The target is a phage tail assembly chaperone-like domain-containing protein from Sphaerotilaceae, and the sequence shown may be one domain of it. The binder is a nanobody, a single antibody domain that grips mainly with three loops: CDR1, CDR2 and CDR3. Residues are numbered sequentially along each chain as shown.

Target sequence: MNKTWLFYDAVSGVFRPGSMSLPDEQTVADNTPPGHVATDMDADPWTQRMDVATGLLVPYQRPAVLQVLDAPTARAKRDELLAACDWVVTRAYERGQPVPADWATYRQALRDWPSQPGWPDAPLPSPPPAP

Starting nanobody: QVQLQESGGGLVQAGGSLRLSCAASGRTDSLPGMGWFRQAPGKEREFVTAITLIGGITNYADSVKGRFTISRDNAKNTAYLQMNSLKPEDTAVYYCAGFRRIYTRSDGPYAYWGQGTQVTVSS

In silico complex, binder last:
């Protein structure tokens, strides 16, 4: 069974955007960028970094330059966030119910994010509290 | 496996300088980076500095920033710690450490540790 892996710079603790679903440690090692560490910890690369002294996740204000380095990376993050909450839509459908209003609003904000003034510098939409 | 060997510790007067070396051997081609920790008597081990072996990204504890410099020589698989303007509070056993390539929640982020080298700074 695959696990989701993130990669952070071994010294700064800053995560690369994106994740990989990989089956075993050898494949993880083969896909780990130079100078990076692979982790299966559940982290948000946009709002957290690794504190490399302690091995704990800490809040991180990603510099605007890193957030705006390319639009495809921002679009990939948006697509990842939509996929991560697809289950909300599927669950509502199976129950014969509408998508909860807060989740519908969030998902629409994600779809509209690339259209915001100043994108990809525009603020990333925040998800509702977990159900 | 990776083995780490420190050298260069010793006794120095306050205001002086020392240079520590950490030679890595074994399967070193997979190390993401190396760093230094220190432990004074009666205190917990604390982070001092680290460097990536590719790209040369560095990180320093606030207590040593501006006084200590980490560098590497990849041909020799060696990290160096240049310690300037030494203070008595820098007195500690200094440990070289190597990062894990794969870090899971149940382990610390460092896989390899040297035996330690004593640095003593007299007033």
């Amino acid at each position: 069974m695959n696990k989701t892996w993130l990669f952070y710079d071994a010294v700064s603790g800053v995560f690369r955007p994106g994740s990989m679903s990989l089956p075993d440690e050898q494949t993880v090692a083969d896909n780990t960028p130079p100078g990076h560490v692979a982790t299966d910890m559940d982290a948000d690369p946009w709002t957290q970094r690794m504190d490399v002294a302690t091995g704990l996740l800490v809040p991180y204000q990603r510099p605007a330059v890193l957030q705006v380095l390319d639009a495809p990376t921002a679009r990939a993050k948006r697509d990842e966030l939509l996929a991560a909450c697809d289950w909300v839509v599927t669950r509502a459908y199976e129950r014969g119910q509408p998508v909860p209003a807060d989740w519908a609003t969030y998902r629409q904000a994600l779809r509209d994010w690339p259209s915001q003034p100043g994108w990809p510098d525009a603020p990333l939409p925040s998800p509702p509290p977990a159900p | 496996q990776v083995q780490l060997q420190e050298s260069g510790g010793g006794l120095v007067q306050a205001g002086g300088s020392l240079r520590l070396s950490c030679a890595a051997s074994g399967r070193t081609d997979s190390l993401p980076g190396m760093g230094w920790f220190r432990q004074a008597p009666g205190k917990e081990r604390e982070f001092v500095t680290a460097i990536t072996l590719i790209g040369g990204i560095t990180n320093y504890a606030d207590s040593v920033k501006g006084r200590f410099t980490i560098s590497r020589d990849n041909a020799k698989n060696t990290a160096y710690l240049q310690m300037n303007s030494l203070k008595p509070e820098d007195t500690a056993v200094y440990y070289c450490a190597g990062f894990r390539r794969i870090y899971t929640r149940s382990d610390g982020p460092y896989a390899y540790w040297g035996q330690g080298t004593q640095v003593t700074v007299s007033s």

Every structure here is computed, not measured, and so is every outcome: a change in binding means a change in how well a structure prediction model scores that variant's interface.

In the modelled starting complex, CDR3 does much of the work. The binder's R101 and Y103 both pair backbone to backbone with the target's A38, in one of its strands. Around them, F99 sits against the target's A10, V11 and V52, I102 against W5, E25 and V28, and Y110 hydrogen-bonds to the backbone of V52. CDR2 lies mostly over V11, with I54 on P34. P32 in CDR1 covers G35, H36 and V37, and the framework residue F47 rests on A53.

Each trial below edits the best design so far, called the template. At first, that is the starting design.

## Trial 1: I51->V

Q: I51 is in the binder's CDR2, where it makes only slight contact with the target's V11. The edit I51->V trims a greasy side chain by one carbon. Does the score notice?

A: Hardly. The edit is predicted to be tolerated, ranking about level with the template, which stays as it was. V51 still just grazes V11, and the binder's T104 picks up a contact with W5. A small change between similar nonpolar side chains at the edge of the interface probably has little to disturb.

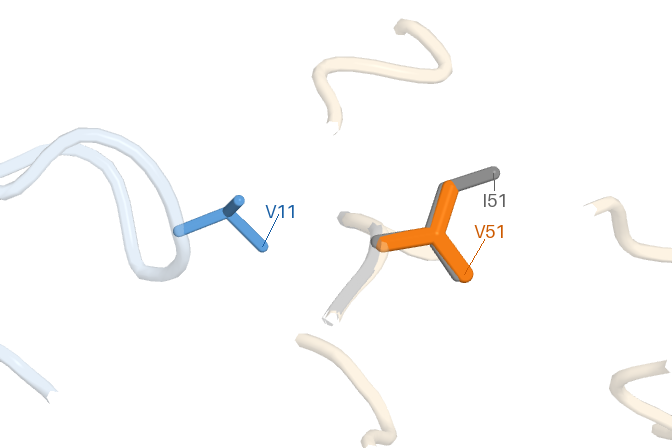
I51->V beside the target's V11, with the old side chain in gray, the new one in orange and the target's residues in blue. Throughout, dashed lines are the polar contacts of just the one model drawn; some don't hold up in repeat predictions, and the text doesn't count them.

## Trial 2: Y110->E

Q: Near the end of CDR3, the side chain of Y110 hydrogen-bonds to the backbone of the target's V52. The edit Y110->E replaces an aromatic ring with a shorter, negatively charged chain. Can glutamate take over?

A: The edit is predicted to be badly damaging, and the template keeps Y110. The model finds no placement for E110 that can be trusted, so there are no new contacts to read. A likely reason is that a negative charge is poorly suited to the nonpolar surroundings of V52 and A53.

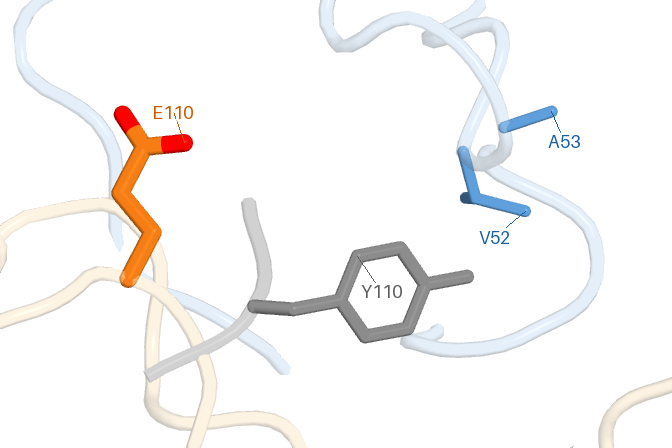
Y110->E near the target's V52 and A53, with the variant laid onto the earlier design's pose.

## Trial 3: T104->P with R105->G

Q: Two neighbours in CDR3 change together. T104 rests on the target's D40, and R105 just reaches M41. The edits are T104->P, which stiffens the backbone, and R105->G, which removes a side chain and loosens it. What becomes of the loop?

A: The pair ranks far lower than the template, which is kept. Neither new residue has a reliable modelled position. Proline and glycine both alter backbone freedom, so the loop may no longer hold its shape, but the trial cannot say which edit does the harm.

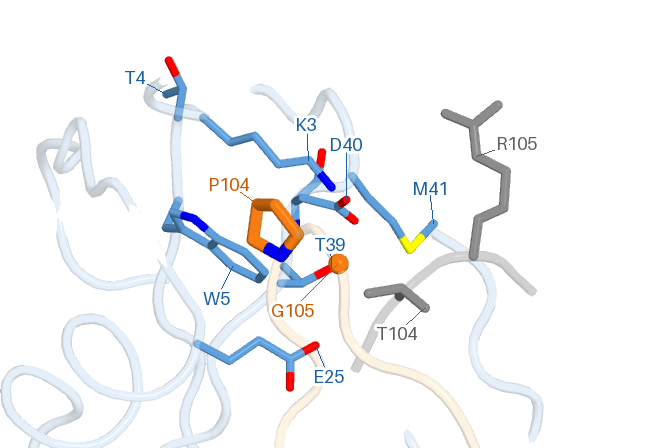
T104->P and R105->G near the target's W5, T39, D40 and M41, with the variant laid onto the earlier design's pose.

## Trial 4: P109->K with Y110->N

Q: P109 sits against the target's T54 and G55, beside Y110 and its hydrogen bond to the backbone of V52. The edits are P109->K, which brings a long positive chain, and Y110->N, which keeps a polar group but drops the ring. Is polarity enough here?

A: By the score, the double edit is greatly inferior, and the template is unchanged. Again the model offers no dependable pose for either residue. Losing the bulk of both proline and tyrosine's ring may leave this edge poorly filled, though the two effects cannot be separated.

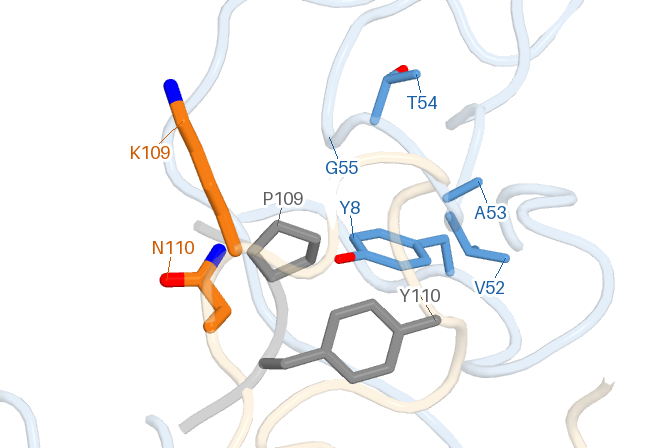
P109->K and Y110->N near the target's V52, A53, T54 and G55, with the variant laid onto the earlier design's pose.

## Trial 5: I102->F

Q: I102, in the middle of CDR3, nestles against the target's W5, E25 and V28. The edit I102->F keeps the side chain nonpolar but makes it larger, flat and aromatic. Would a ring beside W5 help?

A: It is inferior by the score, so I102 stays in the template. The position of F102 is not predicted with confidence. The ring may simply be too bulky for a site that isoleucine fills.

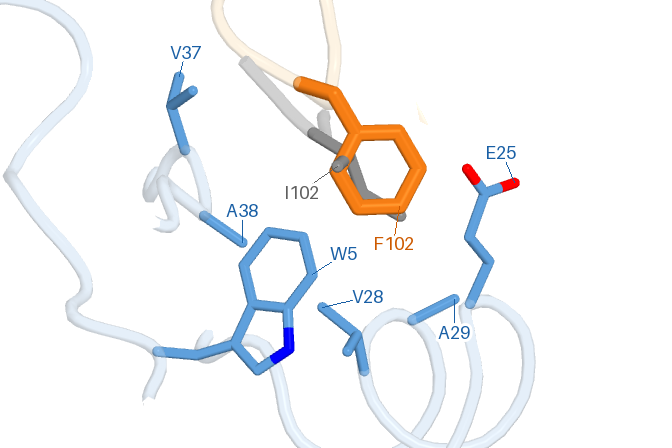
I102->F near the target's W5, E25 and V28.

## Trial 6: F99->Y

Q: F99 opens the contact stretch of CDR3, with its ring against the target's A10, V11 and V52. The edit F99->Y adds a single hydroxyl group to that ring. Is there room, and a use, for it?

A: The variant ranks lower than the template, which keeps F99. No firm pose emerges for Y99. The neighbours are all nonpolar side chains, so the added polar group probably costs more than it returns.

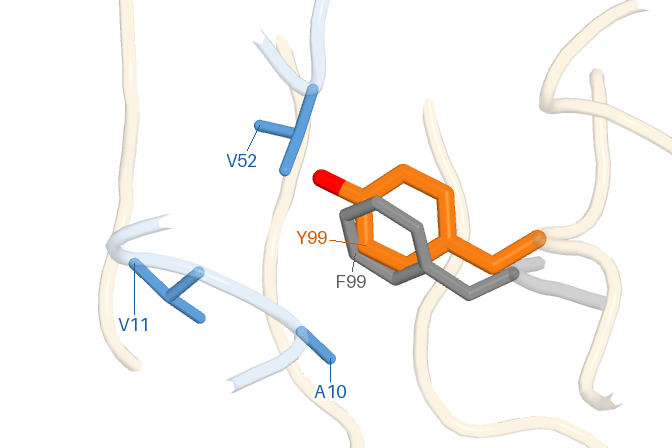
F99->Y near the target's A10, V11 and V52.

## Trial 7: I57->H with R101->L

Q: I57, in CDR2, lies on the target's V11. R101, in CDR3, touches A29 with its side chain while its backbone pairs with A38. The edits are I57->H, nonpolar to polar, and R101->L, charged to nonpolar. What do the two do together?

A: Together they are predicted to be strongly advantageous, and both are carried forward: the template now has H57 and L101. H57 hydrogen-bonds to the target's D9. L101 covers T32 as well as A29, and the backbone pairing with A38 survives. Polar histidine beside an acid and greasy leucine beside an alanine are both sensible chemistry, but the gain belongs to the pair, not to either edit.

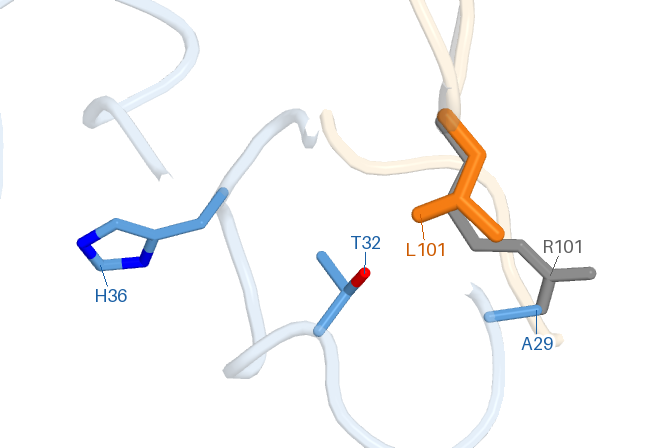
R101->L near the target's A29, T32 and H36.

## Trial 8: L101->V

Q: L101 now touches the target's A29 and T32, with its backbone still paired to A38. The edit L101->V keeps the side chain nonpolar but makes it shorter and branched closer to the backbone. Is any greasy residue good enough?

A: Not by this prediction: V101 ranks far lower, and L101 remains in the template. Valine keeps A29 and the backbone pairing but gives up T32. Elsewhere, F99 loses V52 while T52 gains G35. The shorter side chain probably fills the site less well, although so large a drop is more than these contacts clearly explain.

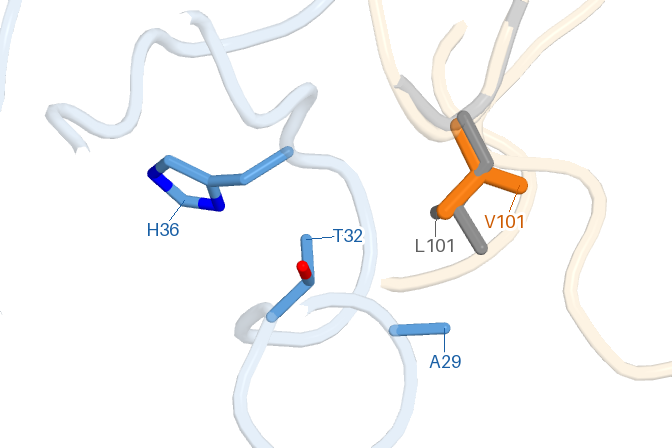
L101->V near the target's A29, T32 and H36.

## Trial 9: N59->S with R105->K

Q: In CDR2, the side chain of N59 hydrogen-bonds to the backbone of the target's V11. In CDR3, R105 lies on M41. The edits are N59->S, a smaller polar residue, and R105->K, which keeps the positive charge. Are these swaps close enough?

A: The pair is predicted to be damaging, and the template holds on to N59 and R105. S59 only brushes V11, without the hydrogen bond, and K105 has just a faint contact with M41. Serine's shorter reach may matter, but the blame cannot be divided between the two edits.

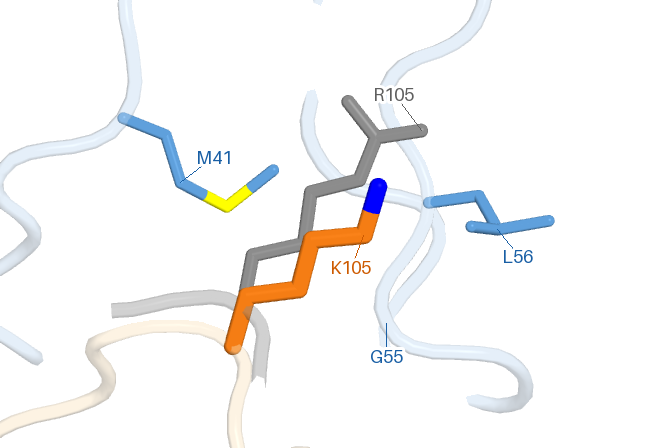
R105->K near the target's M41, G55 and L56.

## Trial 10: Y103->R

Q: Y103 is a hub of CDR3. Its backbone bonds with A38 and T39 of the target, its side chain hydrogen-bonds to the backbone of G55, and its ring lies against M41, M50 and G55. The edit Y103->R trades that ring for a long, positively charged chain. Is the trade worth making?

A: R103 is superior by a large margin in the score, and it joins the template alongside H57 and L101. All the backbone bonds remain, as does the side chain's bond to the backbone of G55, and a hydrogen bond to the target's Y8 appears. The cost is the contact with M41 and M50. Nearby, I102 gains A29, F47 and N59 gain V52, T104 loses D40 and P109 loses T54. Arginine's reach and hydrogen-bonding capacity probably outweigh the lost ring contacts.

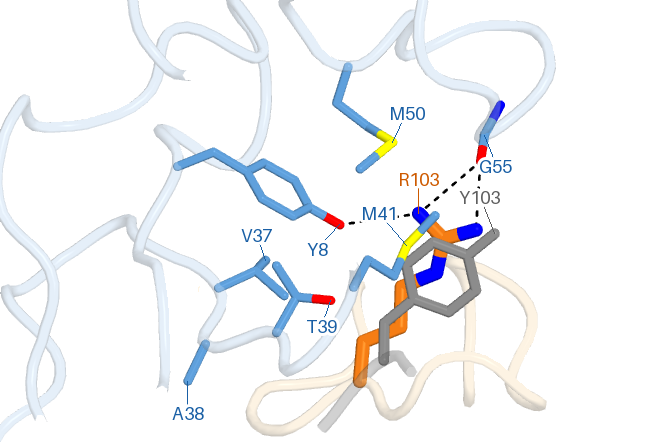
Y103->R near the target's Y8, A38, T39, M41, M50 and G55.

## Trial 11: L101->Y

Q: Back to L101, on the target's A29 and T32 with its backbone paired to A38. The edit L101->Y supplies a large ring and a hydroxyl group. Could a bigger, more versatile side chain do better?

A: Tyrosine ranks far lower, so L101 stays in the template. Yet Y101 keeps every contact leucine had and adds a hydrogen bond to the backbone of A29. The one listed loss is P32's contact with V37. The contacts therefore do not account for the result; the ring's extra bulk may strain the fit.

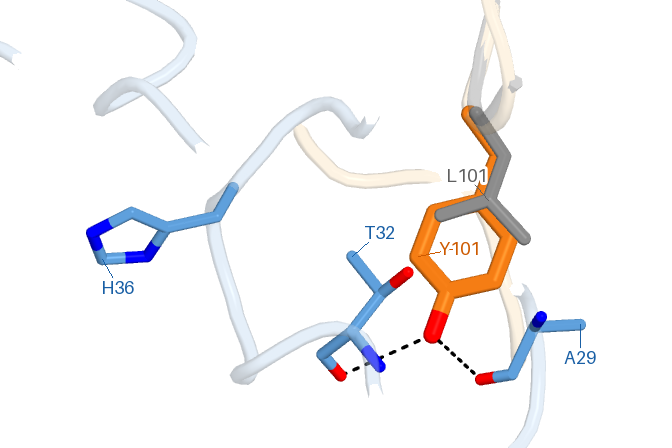
L101->Y near the target's A29, T32 and H36.

## Trial 12: H57->F with R105->F

Q: H57 hydrogen-bonds to the target's D9 and lies against it. R105 bonds with D40 through its backbone, reaches the backbone of D40 with its side chain, and covers M41. The edits are H57->F and R105->F, two polar residues becoming aromatic and nonpolar. Can rings replace those bonds?

A: The double edit is inferior by the score, and the template does not change. F57 rests on D9 and S12 without a hydrogen bond. F105 retains only its backbone bond to D40. A50 gains V11 and T104 gains D40, which is not enough to compensate. Lost polar bonding is a plausible cause, shared between two edits that cannot be told apart.

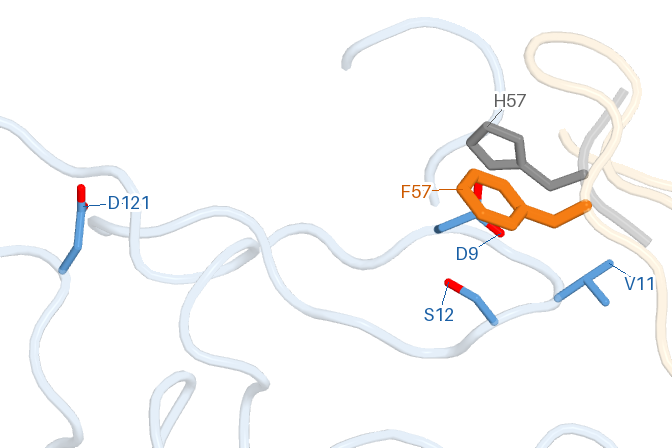
H57->F near the target's D9, V11 and S12.

## Trial 13: L101->I

Q: L101 is still on A29 and T32 of the target. The edit L101->I has the same number of carbons, merely branched closer to the backbone. Does shape alone matter?

A: It appears to. I101 is predicted to be damaging, and the template keeps leucine. Isoleucine holds T32 and the backbone pairing with A38 but lets go of A29. With size and polarity nearly matched, the likely difference is where the side chain branches.

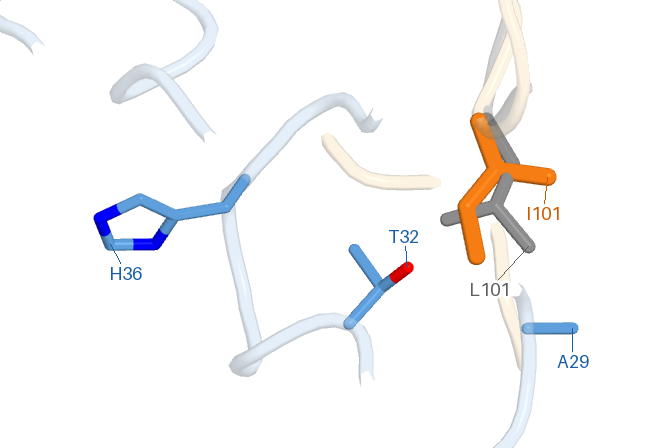
L101->I near the target's A29, T32 and H36.

## Trial 14: F99->L

Q: F99 still presses its ring on the target's A10, V11 and V52. The edit F99->L stays nonpolar but gives up the aromatic ring. Is greasiness all this site needs?

A: The variant ranks lower than the template, and F99 is retained. L99 touches only A10. P32 shifts from H36 and V37 towards A10, and F47 loses V52, while N59 regains its bond to the backbone of V11 and R103 meets M50. The smaller side chain probably cannot span the patch that the ring covers.

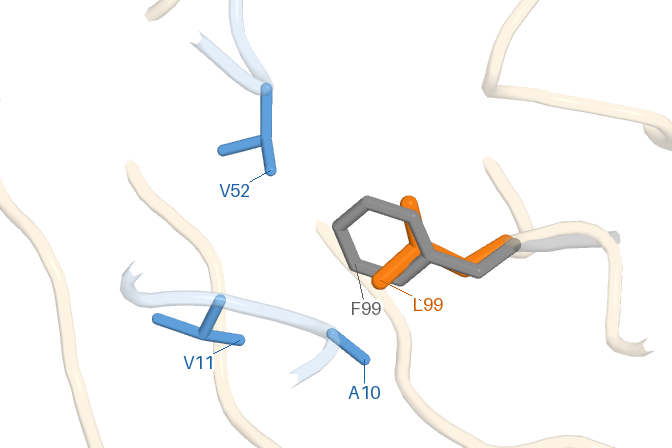
F99->L near the target's A10, V11 and V52.

## Trial 15: H57->W with R103->I

Q: H57 holds the target's D9 by a hydrogen bond. The side chain of R103 bonds to Y8 and to the backbone of G55, while its backbone bonds with A38 and T39. The edits are H57->W, a much larger ring, and R103->I, a nonpolar chain. What survives?

A: The backbone bonds do, but the pair is predicted to be severely damaging, and the template stands. W57 merely skims D9 and V11. I103 rests on Y8, V37 and T39 and has neither side-chain hydrogen bond. P32, F47 and N59 each lose a contact too. The missing polar bonds are a reasonable suspect, though neither edit can be blamed alone.

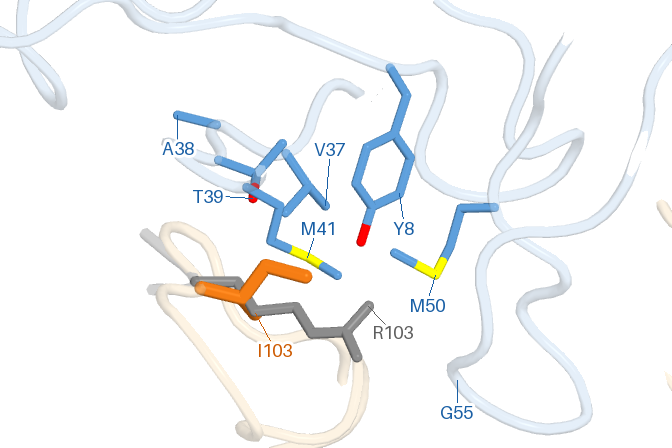
R103->I near the target's Y8, V37, A38, T39 and G55.

## The final design

The best design is the template from trial 10: the starting nanobody with I57->H, R101->L and Y103->R. It ranks far higher than the start, and its interface is modelled with confidence. Whether it binds in reality is unknown.

Final nanobody: QVQLQESGGGLVQAGGSLRLSCAASGRTDSLPGMGWFRQAPGKEREFVTAITLIGGHTNYADSVKGRFTISRDNAKNTAYLQMNSLKPEDTAVYYCAGFRLIRTRSDGPYAYWGQGTQVTVSS

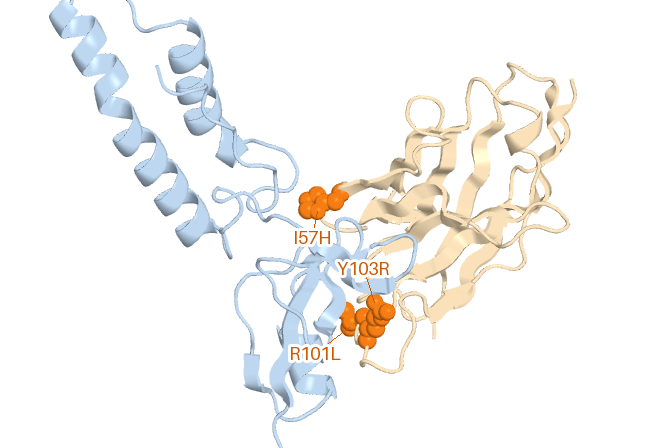
The whole final complex, with the target in pale blue, the binder in pale orange and the side chains that differ from the start as orange spheres.

## What this target wants from a binder

The predictions favor a CDR3 that pairs its backbone with A38 and chooses each side chain closely. Position 101 favors leucine: valine, isoleucine and tyrosine all rank lower, so being nonpolar, or making more contacts, is not enough. Position 103 favors arginine over tyrosine, with side-chain bonds to Y8 and the backbone of G55. Position 99 favors an unadorned aromatic ring, since both tyrosine and leucine fall short against A10, V11 and V52. Position 102 favors isoleucine over the bulkier phenylalanine.

At position 110, tyrosine is preferred, and a negative charge is best avoided. Other lessons are less certain because edits came together. Histidine at 57 fits well beside D9, but its own share of the gain was never isolated. Keeping N59, T104, R105 and P109 is the cautious choice, as every pair of edits that included one of them ranked lower. Position 51 tolerates a small nonpolar swap.